The target is tubulin--tyrosine ligase.

Target sequence: MLHFCLLYNRSWVLLDTNYNIYLFREGVLRTASESYNADDLDATLGHLTNHCLQLELSPNFGAYEEGNEMFYDEFNRYLWKKSFVTMETAIIPQIKEIIKKCLSIVKERICTSCLGYQSFQLFGFDFMLDDDLKIWLLEINGAPACAQKLLPDLARSLVQTAIDPIYPPSDPGGRGENWFNRIT

Starting minibinder sequence: MRIFTLYERTENGPIPLAVFSIDDDDDDDDNEIIVEEVLRSYERIVEEQGENISYDVLTEEEFEEMIR

The predicted pose of the binder on its target:
Amino acid sequence: MLHFCLLYNRSWVLLDTNYNIYLFREGVLRTASESYNADDLDATLGHLTNHCLQLELSPNFGAYEEGNEMFYDEFNRYLWKKSFVTMETAIIPQIKEIIKKCLSIVKERICTSCLGYQSFQLFGFDFMLDDDLKIWLLEINGAPACAQKLLPDLARSLVQTAIDPIYPPSDPGGRGENWFNRIT
Amino acid sequence: MRIFTLYERTENGPIPLAVFSIDDDDDDDDNEIIVEEVLRSYERIVEEQGENISYDVLTEEEFEEMIR
């Protein structure tokens, strides 16, 4: 084989005052802008150190998903055809473990539980997914961009997770489902 | 960095109640939808919880000065 596909994944993570960690239900996948050759030793060594590698997943990747982006339902169809797995069975468990480890390492610097107020912070975690379905952390962003399709659900779910438990709204029924899942 | 601070006004100064922080990227309009939803919730809380509750959008330096 002369080409591998690498995928970029963006996941959104919420951290609250009690150091509970929440992972957003959806995420984004994008192809890397370059193909990479598995027989090329320099390319093999390089793909672990590059922040942005592009994959060719299909000719139509991004054509149906706003701004060259794929969401988990379409990617699950690809994963099932290729390997009989899904995001939930093969990818999300890896993502959860990396998020928990990274935030555990920095806990003393950013934990706010002793300050007497409720704080919450939104992160974007950027991962690379290789053709062996292994996840690699690339970057953690404190000002995460979000795909337009996901913004209403992300904003709603942030408030439902971080604010509403402390200050319950009088009429919560019109809001929709909370898409943050606690992972701690 | 912008720090969206819900606080109580007291005789001894403001006391923070809820704090949302986000690094600000001037080229990223997506954060404004998130910010609007947080601020809408803060406005509801101010209306429902009493006259001495307010919110403000602070820089990191301004927030550190508030909690000194």
């Amino acid at each position: 084989m002369l080409h591998f596909c690498l995928l970029y994944n963006r996941s959104w993570v919420l951290l609250d005052t009690n150091y509970n960690i929440y992972l957003f239900r959806e995420g984004v996948l994008r192809t890397a802008s370059e193909s990479y050759n598995a027989d090329d030793l320099d390319a093999t060594l390089g793909h672990l150190t590059n922040h942005c590698l592009q994959l060719e997943l299909s000719p139509n990747f991004g054509a149906y998903e706003e701004g060259n982006e794929m969401f988990y339902d379409e990617f699950n169809r690809y994963l099932w055809k290729k390997s009989f797995v899904t995001m939930e069975t093969a990818i999300i468990p890896q993502i959860k473990e990396i998020i928990k480890k990274c935030l555990s390492i920095v806990k003393e610097r950013i934990c706010t539980s002793c300050l007497g107020y409720q704080s919450f912070q939104l992160f974007g975690f950027d991962f690379m997914l290789d053709d062996d379905l292994k996840i690699w952390l690339l970057e953690i962003n404190g000002a995460p961009a979000c795909a337009q399709k996901l913004l209403p659900d992300l904003a709603r779910s942030l408030v439902q997770t971080a604010i509403d438990p402390i200050y319950p709204p009088s009429d919560p029924g019109g809001r929709g489902e909370n898409w943050f899942n606690r992972i701690t | 960095m912008r720090i969206f601070t819900l606080y109580e006004r007291t005789e001894n100064g403001p006391i923070p109640l809820a704090v949302f922080s986000i690094d600000d990227d001037d080229d990223d309009d997506d954060n404004e939808i998130i910010v609007e939803e947080v601020l809408r919730s803060y406005e509801r809380i101010v209306e429902e919880q009493g006259e001495n509750i307010s919110y403000d959008v602070l820089t990191e330096e301004e927030f550190e000065e508030m909690i000194r």

All structures and binding outcomes here are predictions from a modelled interface, not measurements.

## Trial 1: Asp30 and Val38

Carrying leucine in place of binder Asp30 and tryptophan in place of Val38, the modelled complex appears less stable than the parent, the best design so far. Leu30 reaches target Leu154 but cannot keep aspartate's hydrogen bond to target Gln148, which passes to binder Asp29. Trp38 settles against target Val159 and Ile163. More hydrophobic contact is evidently not enough.

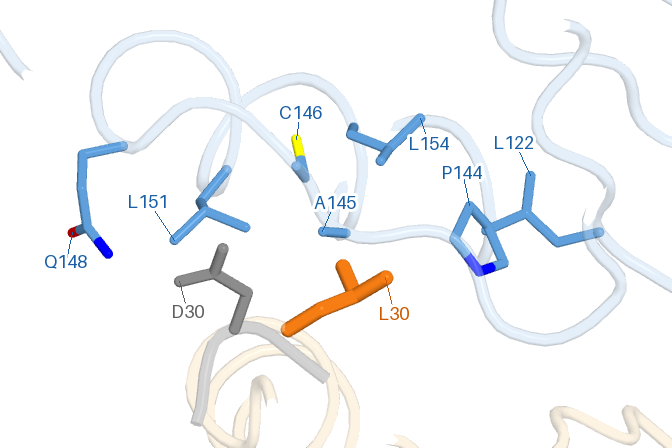
Leucine in place of binder Asp30 near target Gln148, Leu151 and Leu154, with the old side chain gray, the new one orange and target residues blue. Dashes in these pictures mark polar contacts in a single prediction; the text counts only contacts that most of the models share.

## Trial 2: Pro16 and Leu17

With isoleucine in place of binder Pro16 and tryptophan in place of Leu17, the variant is expected to lose affinity. Position 16 still rests on target Tyr117, and position 17 keeps its backbone hydrogen bond to target Gln118. The contacts do not explain the loss.

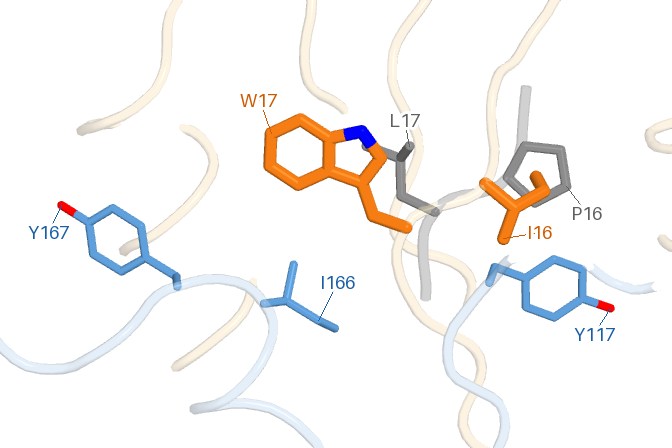
Isoleucine and tryptophan in place of binder Pro16 and Leu17, near target Tyr117, Ile166 and Tyr167.

## Trial 3: Ile34 and Ser41

Against the parent, the variant with threonine in place of binder Ile34 and asparagine in place of Ser41 loses on predicted affinity. Ile34 covers target Leu151, Leu154 and Ala155; the smaller, polar threonine meets only Leu158. Asn41 trades target Ile163 for Val159 and a hydrogen bond to Arg175, which may not make up for the lost hydrophobic packing.

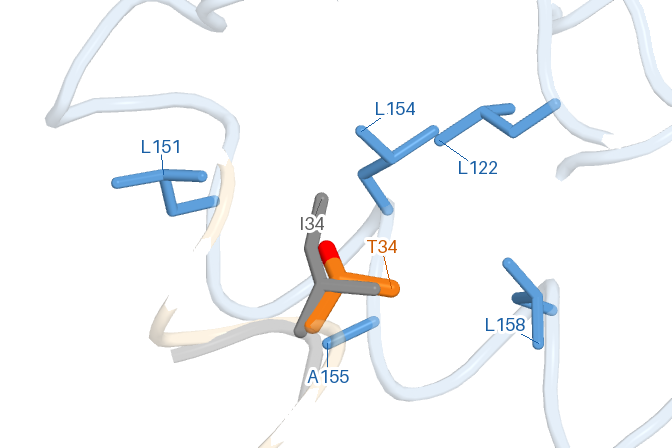
Threonine in place of binder Ile34, near target Leu151, Leu154, Ala155 and Leu158.

## Trial 4: Glu37 and Gln49

Asparagine in place of binder Glu37, with phenylalanine in place of Gln49, is predicted to reduce affinity. The shorter Asn37 keeps target Ala155 but no longer reaches Val159, while Phe49 lies against target Tyr167 as glutamine does. This trial alone cannot say which mutation costs more.

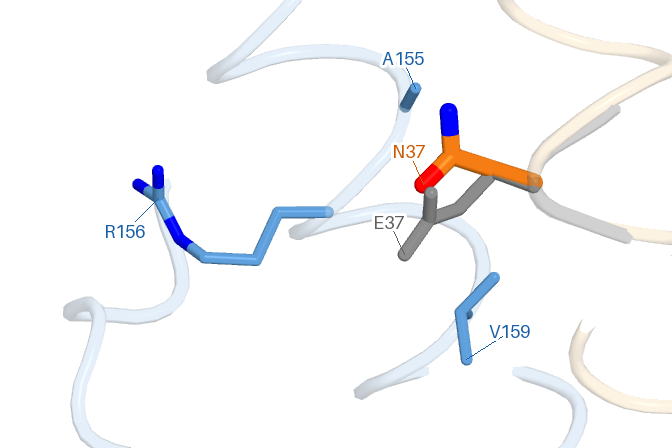
Asparagine in place of binder Glu37, near target Ala155, Arg156 and Val159.

## Trial 5: Asp23 and Val38

With glutamate in place of binder Asp23 and serine in place of Val38, the modelled complex appears far less stable than the parent. Asp23 touches target Gly142 and Ala143, with a backbone hydrogen bond to the glycine, while Val38 only grazes the target. Neither replacement holds a lasting contact, and the binder shifts, perhaps because its loop loses an anchor.

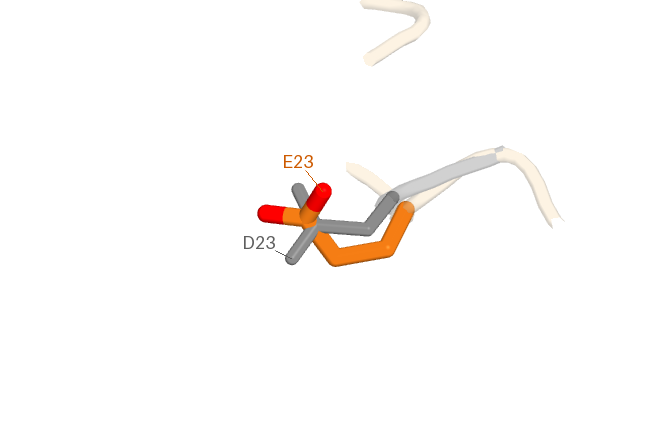
Glutamate in place of binder Asp23, with the parent laid onto the new pose.

## Trial 6: Phe20 and Ile45

The variant with valine in place of binder Phe20 and tryptophan in place of Ile45 is expected to lose affinity. Val20 keeps target Phe120 but loses Leu158, and position 45 stays on target Tyr167. Binder Val19 also loses its backbone hydrogen bond to target Phe120, so weaker strand pairing is a possible cause.

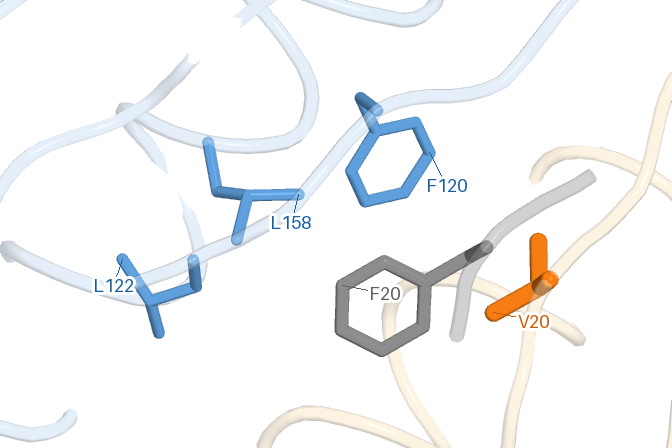
Valine in place of binder Phe20, near target Phe120, Leu122 and Leu158.

## Trial 7: Pro16 and Leu17

Against the parent, alanine in place of binder Pro16 with phenylalanine in place of Leu17 loses on predicted affinity. Phe17 gains target Ile166 and Tyr167, but binder Leu6 leaves that tyrosine, and Ala16 only brushes proline's partner, target Tyr117. The new packing seems to come at the expense of the old.

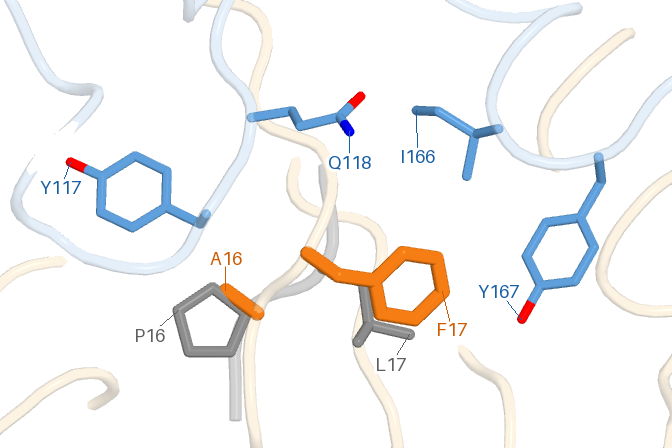
Alanine and phenylalanine in place of binder Pro16 and Leu17, near target Tyr117, Ile166 and Tyr167.

## Trial 8: Ser21

Isoleucine in place of binder Ser21 is predicted to enhance affinity. The backbone hydrogen bond to target Phe120 remains, and the side chain now lies against target Gln121. Binder Ile22 and Val38 also gain contacts. Isoleucine branches at its beta carbon and favors strands, so it may steady the pairing as well as add surface. This variant becomes the parent.

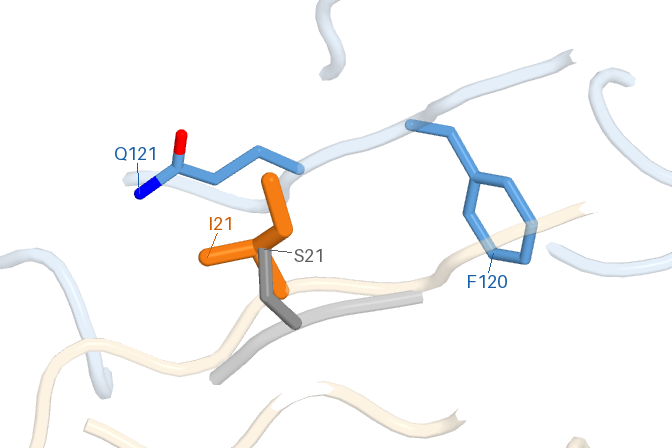
Isoleucine in place of binder Ser21, near target Phe120 and Gln121.

## Trial 9: Phe20 and Asp26

Carrying glycine in place of binder Phe20 and glutamate in place of Asp26, the modelled complex appears more stable than the parent. The ring's packing against target Phe120, Leu122 and Leu158 disappears, yet binder Ile21 gains a backbone hydrogen bond to target Leu122. Position 26 stays off the interface. Removing the side chain may let the strands settle as valine could not, although neither mutation is tested alone. Both are carried forward.

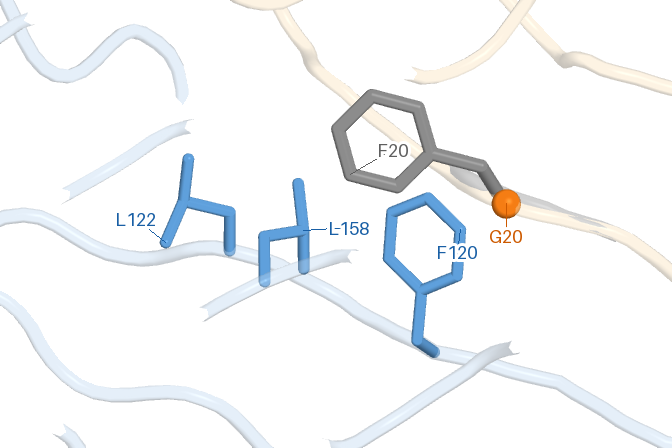
Glycine in place of binder Phe20, near target Phe120, Leu122 and Leu158.

## Trial 10: Ile34 and Ile45

With alanine in place of binder Ile34 and threonine in place of Ile45, the variant is expected to lose a great deal of affinity. In the parent, Ile34 sits on target Leu151, Leu154 and Ala155, and Ile45 on target Tyr167. The variant cannot be placed reliably, so its contacts are unknown; plausibly, its helix loses hydrophobic support at both sites.

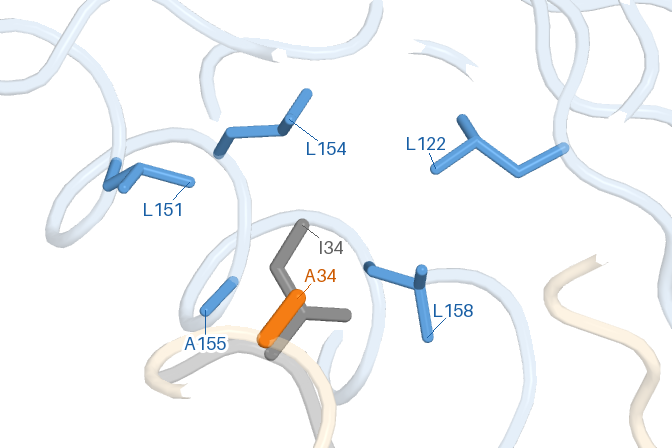
Alanine in place of binder Ile34, with target Leu151, Leu154 and Ala155.

## Trial 11: Val19 and Phe63

Against the parent, leucine in place of binder Val19 with isoleucine in place of Phe63 loses heavily on predicted affinity. Leu19 retains valine's backbone bonds and its contact with target Tyr117, but Ile63 no longer reaches that tyrosine. Lost aromatic packing is the likelier cause, though leucine may contribute.

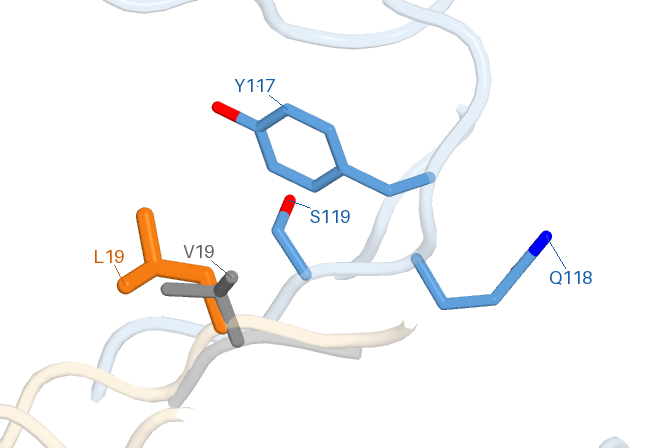
Leucine in place of binder Val19, near target Tyr117, Gln118 and Ser119.

## Trial 12: Ile21

Aspartate in place of binder Ile21 is predicted to reduce affinity. Backbone bonds to target Phe120 and Leu122 persist, as does contact with Gln121, so the contacts offer no explanation. Aspartate's poor fit to strands, or the cost of partly burying a charge, may be responsible.

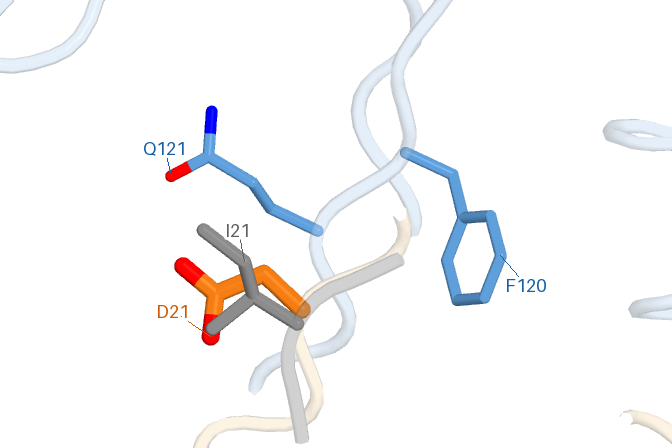
Aspartate in place of binder Ile21, near target Phe120 and Gln121.

## Trial 13: Leu17 and Asp23

Carrying valine in place of binder Leu17 and tyrosine in place of Asp23, the modelled complex appears about as stable as the parent. Val17 picks up target Tyr167. Tyr23 leaves target Gly142 and Ala143 for Gln121, Phe123 and Asn141, with hydrogen bonds to Gln121 and the Leu122 backbone. One anchor seems to replace another, and the parent stays.

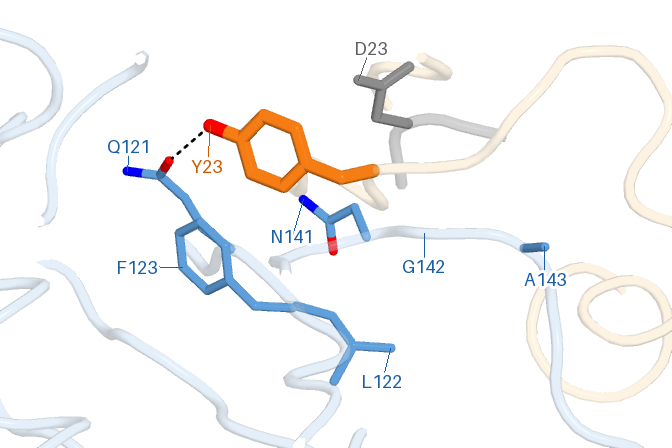
Tyrosine in place of binder Asp23, near target Gln121, Phe123, Asn141 and Gly142.

## Trial 14: Ala18 and Val38

The variant with valine in place of binder Ala18 and isoleucine in place of Val38 is expected to gain affinity. Where alanine hardly reaches the target, Val18 nestles against its Phe120, Ile166 and Tyr167. Ile38 keeps target Phe120 and adds Leu158. These modest enlargements probably fill hydrophobic space, though their separate effects are unknown. Both join the parent.

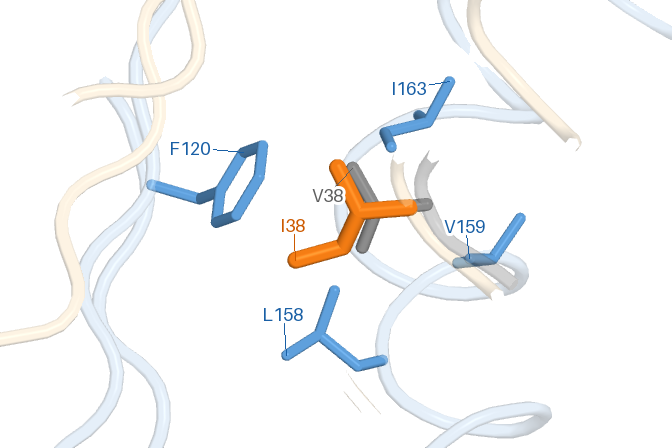
Isoleucine in place of binder Val38, near target Phe120, Leu158, Val159 and Ile163.

## Trial 15: Glu37 and Thr59

Against the parent, asparagine in place of both binder Glu37 and Thr59 roughly ties on predicted affinity. Asn37 gives up target Val159 and a salt bridge with target Arg175, while position 59 stays off the interface. Those contacts seem dispensable here, so trial 4's loss may reflect binder Phe49 or the earlier parent. Neither mutation is kept.

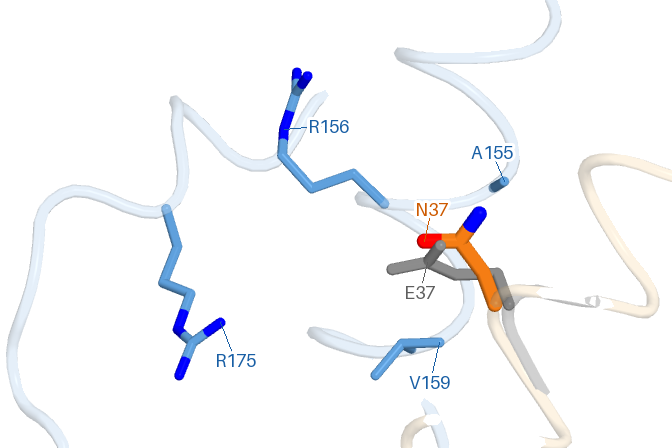
Asparagine in place of binder Glu37, near target Ala155, Val159 and Arg175.

## Trial 16: Asn31 and Gln49

Alanine in place of binder Asn31, with leucine in place of Gln49, is predicted to preserve affinity. Position 31 makes no lasting contact either way, and Leu49 takes over glutamine's place on target Tyr167, suggesting the amide is unnecessary. The parent is unchanged.

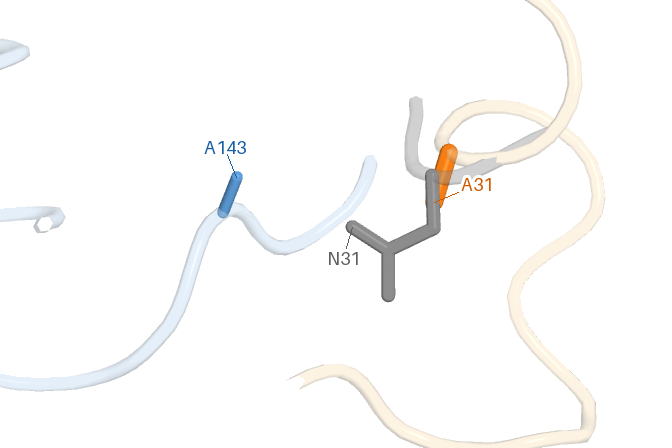
Alanine in place of binder Asn31, with target Ala143.

## The final design and what the target favors

The best design comes from trial 14 and is predicted to bind far better than the start, with a confidently modelled interface. Its new residues are Val18, Gly20, Ile21, Glu26 and Ile38.

Final sequence: MRIFTLYERTENGPIPLVVGIIDDDEDDDDNEIIVEEILRSYERIVEEQGENISYDVLTEEEFEEMIR

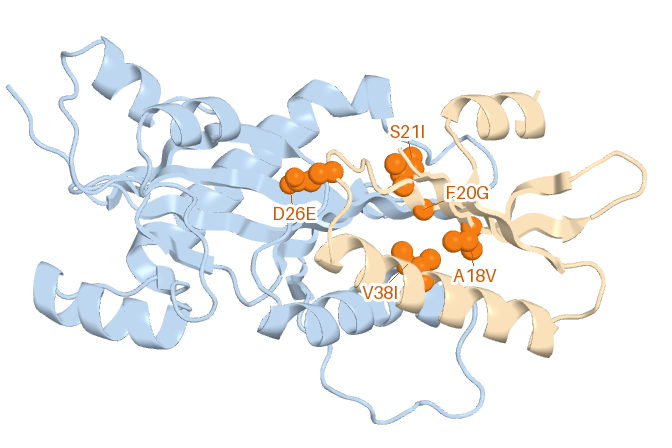
The final complex, with the target pale blue, the binder pale orange and side chains that differ from the start as orange spheres.

The predictions favor a binder strand, residues 17 to 21, whose backbone pairs with target Gln118, Phe120 and Leu122. Isoleucine at binder position 21 has the clearest support, while valine at 18 and glycine at 20 are supported only through paired mutations. Target Tyr117 appears to want binder Pro16, Val19 and an aromatic ring at 63 around it.

On the binder helix, the predictions favor medium-sized hydrophobic side chains: isoleucine at 34 against target Leu151, Leu154 and Ala155, at 38 against target Phe120 and Leu158, and at 45 against target Tyr167. They disfavor aspartate at binder position 21 and, with the caution that paired mutations require, smaller residues at 34, threonine or tryptophan at 45, serine or tryptophan at 38, aromatic bulk at 17, and anything that detaches position 23 from the target.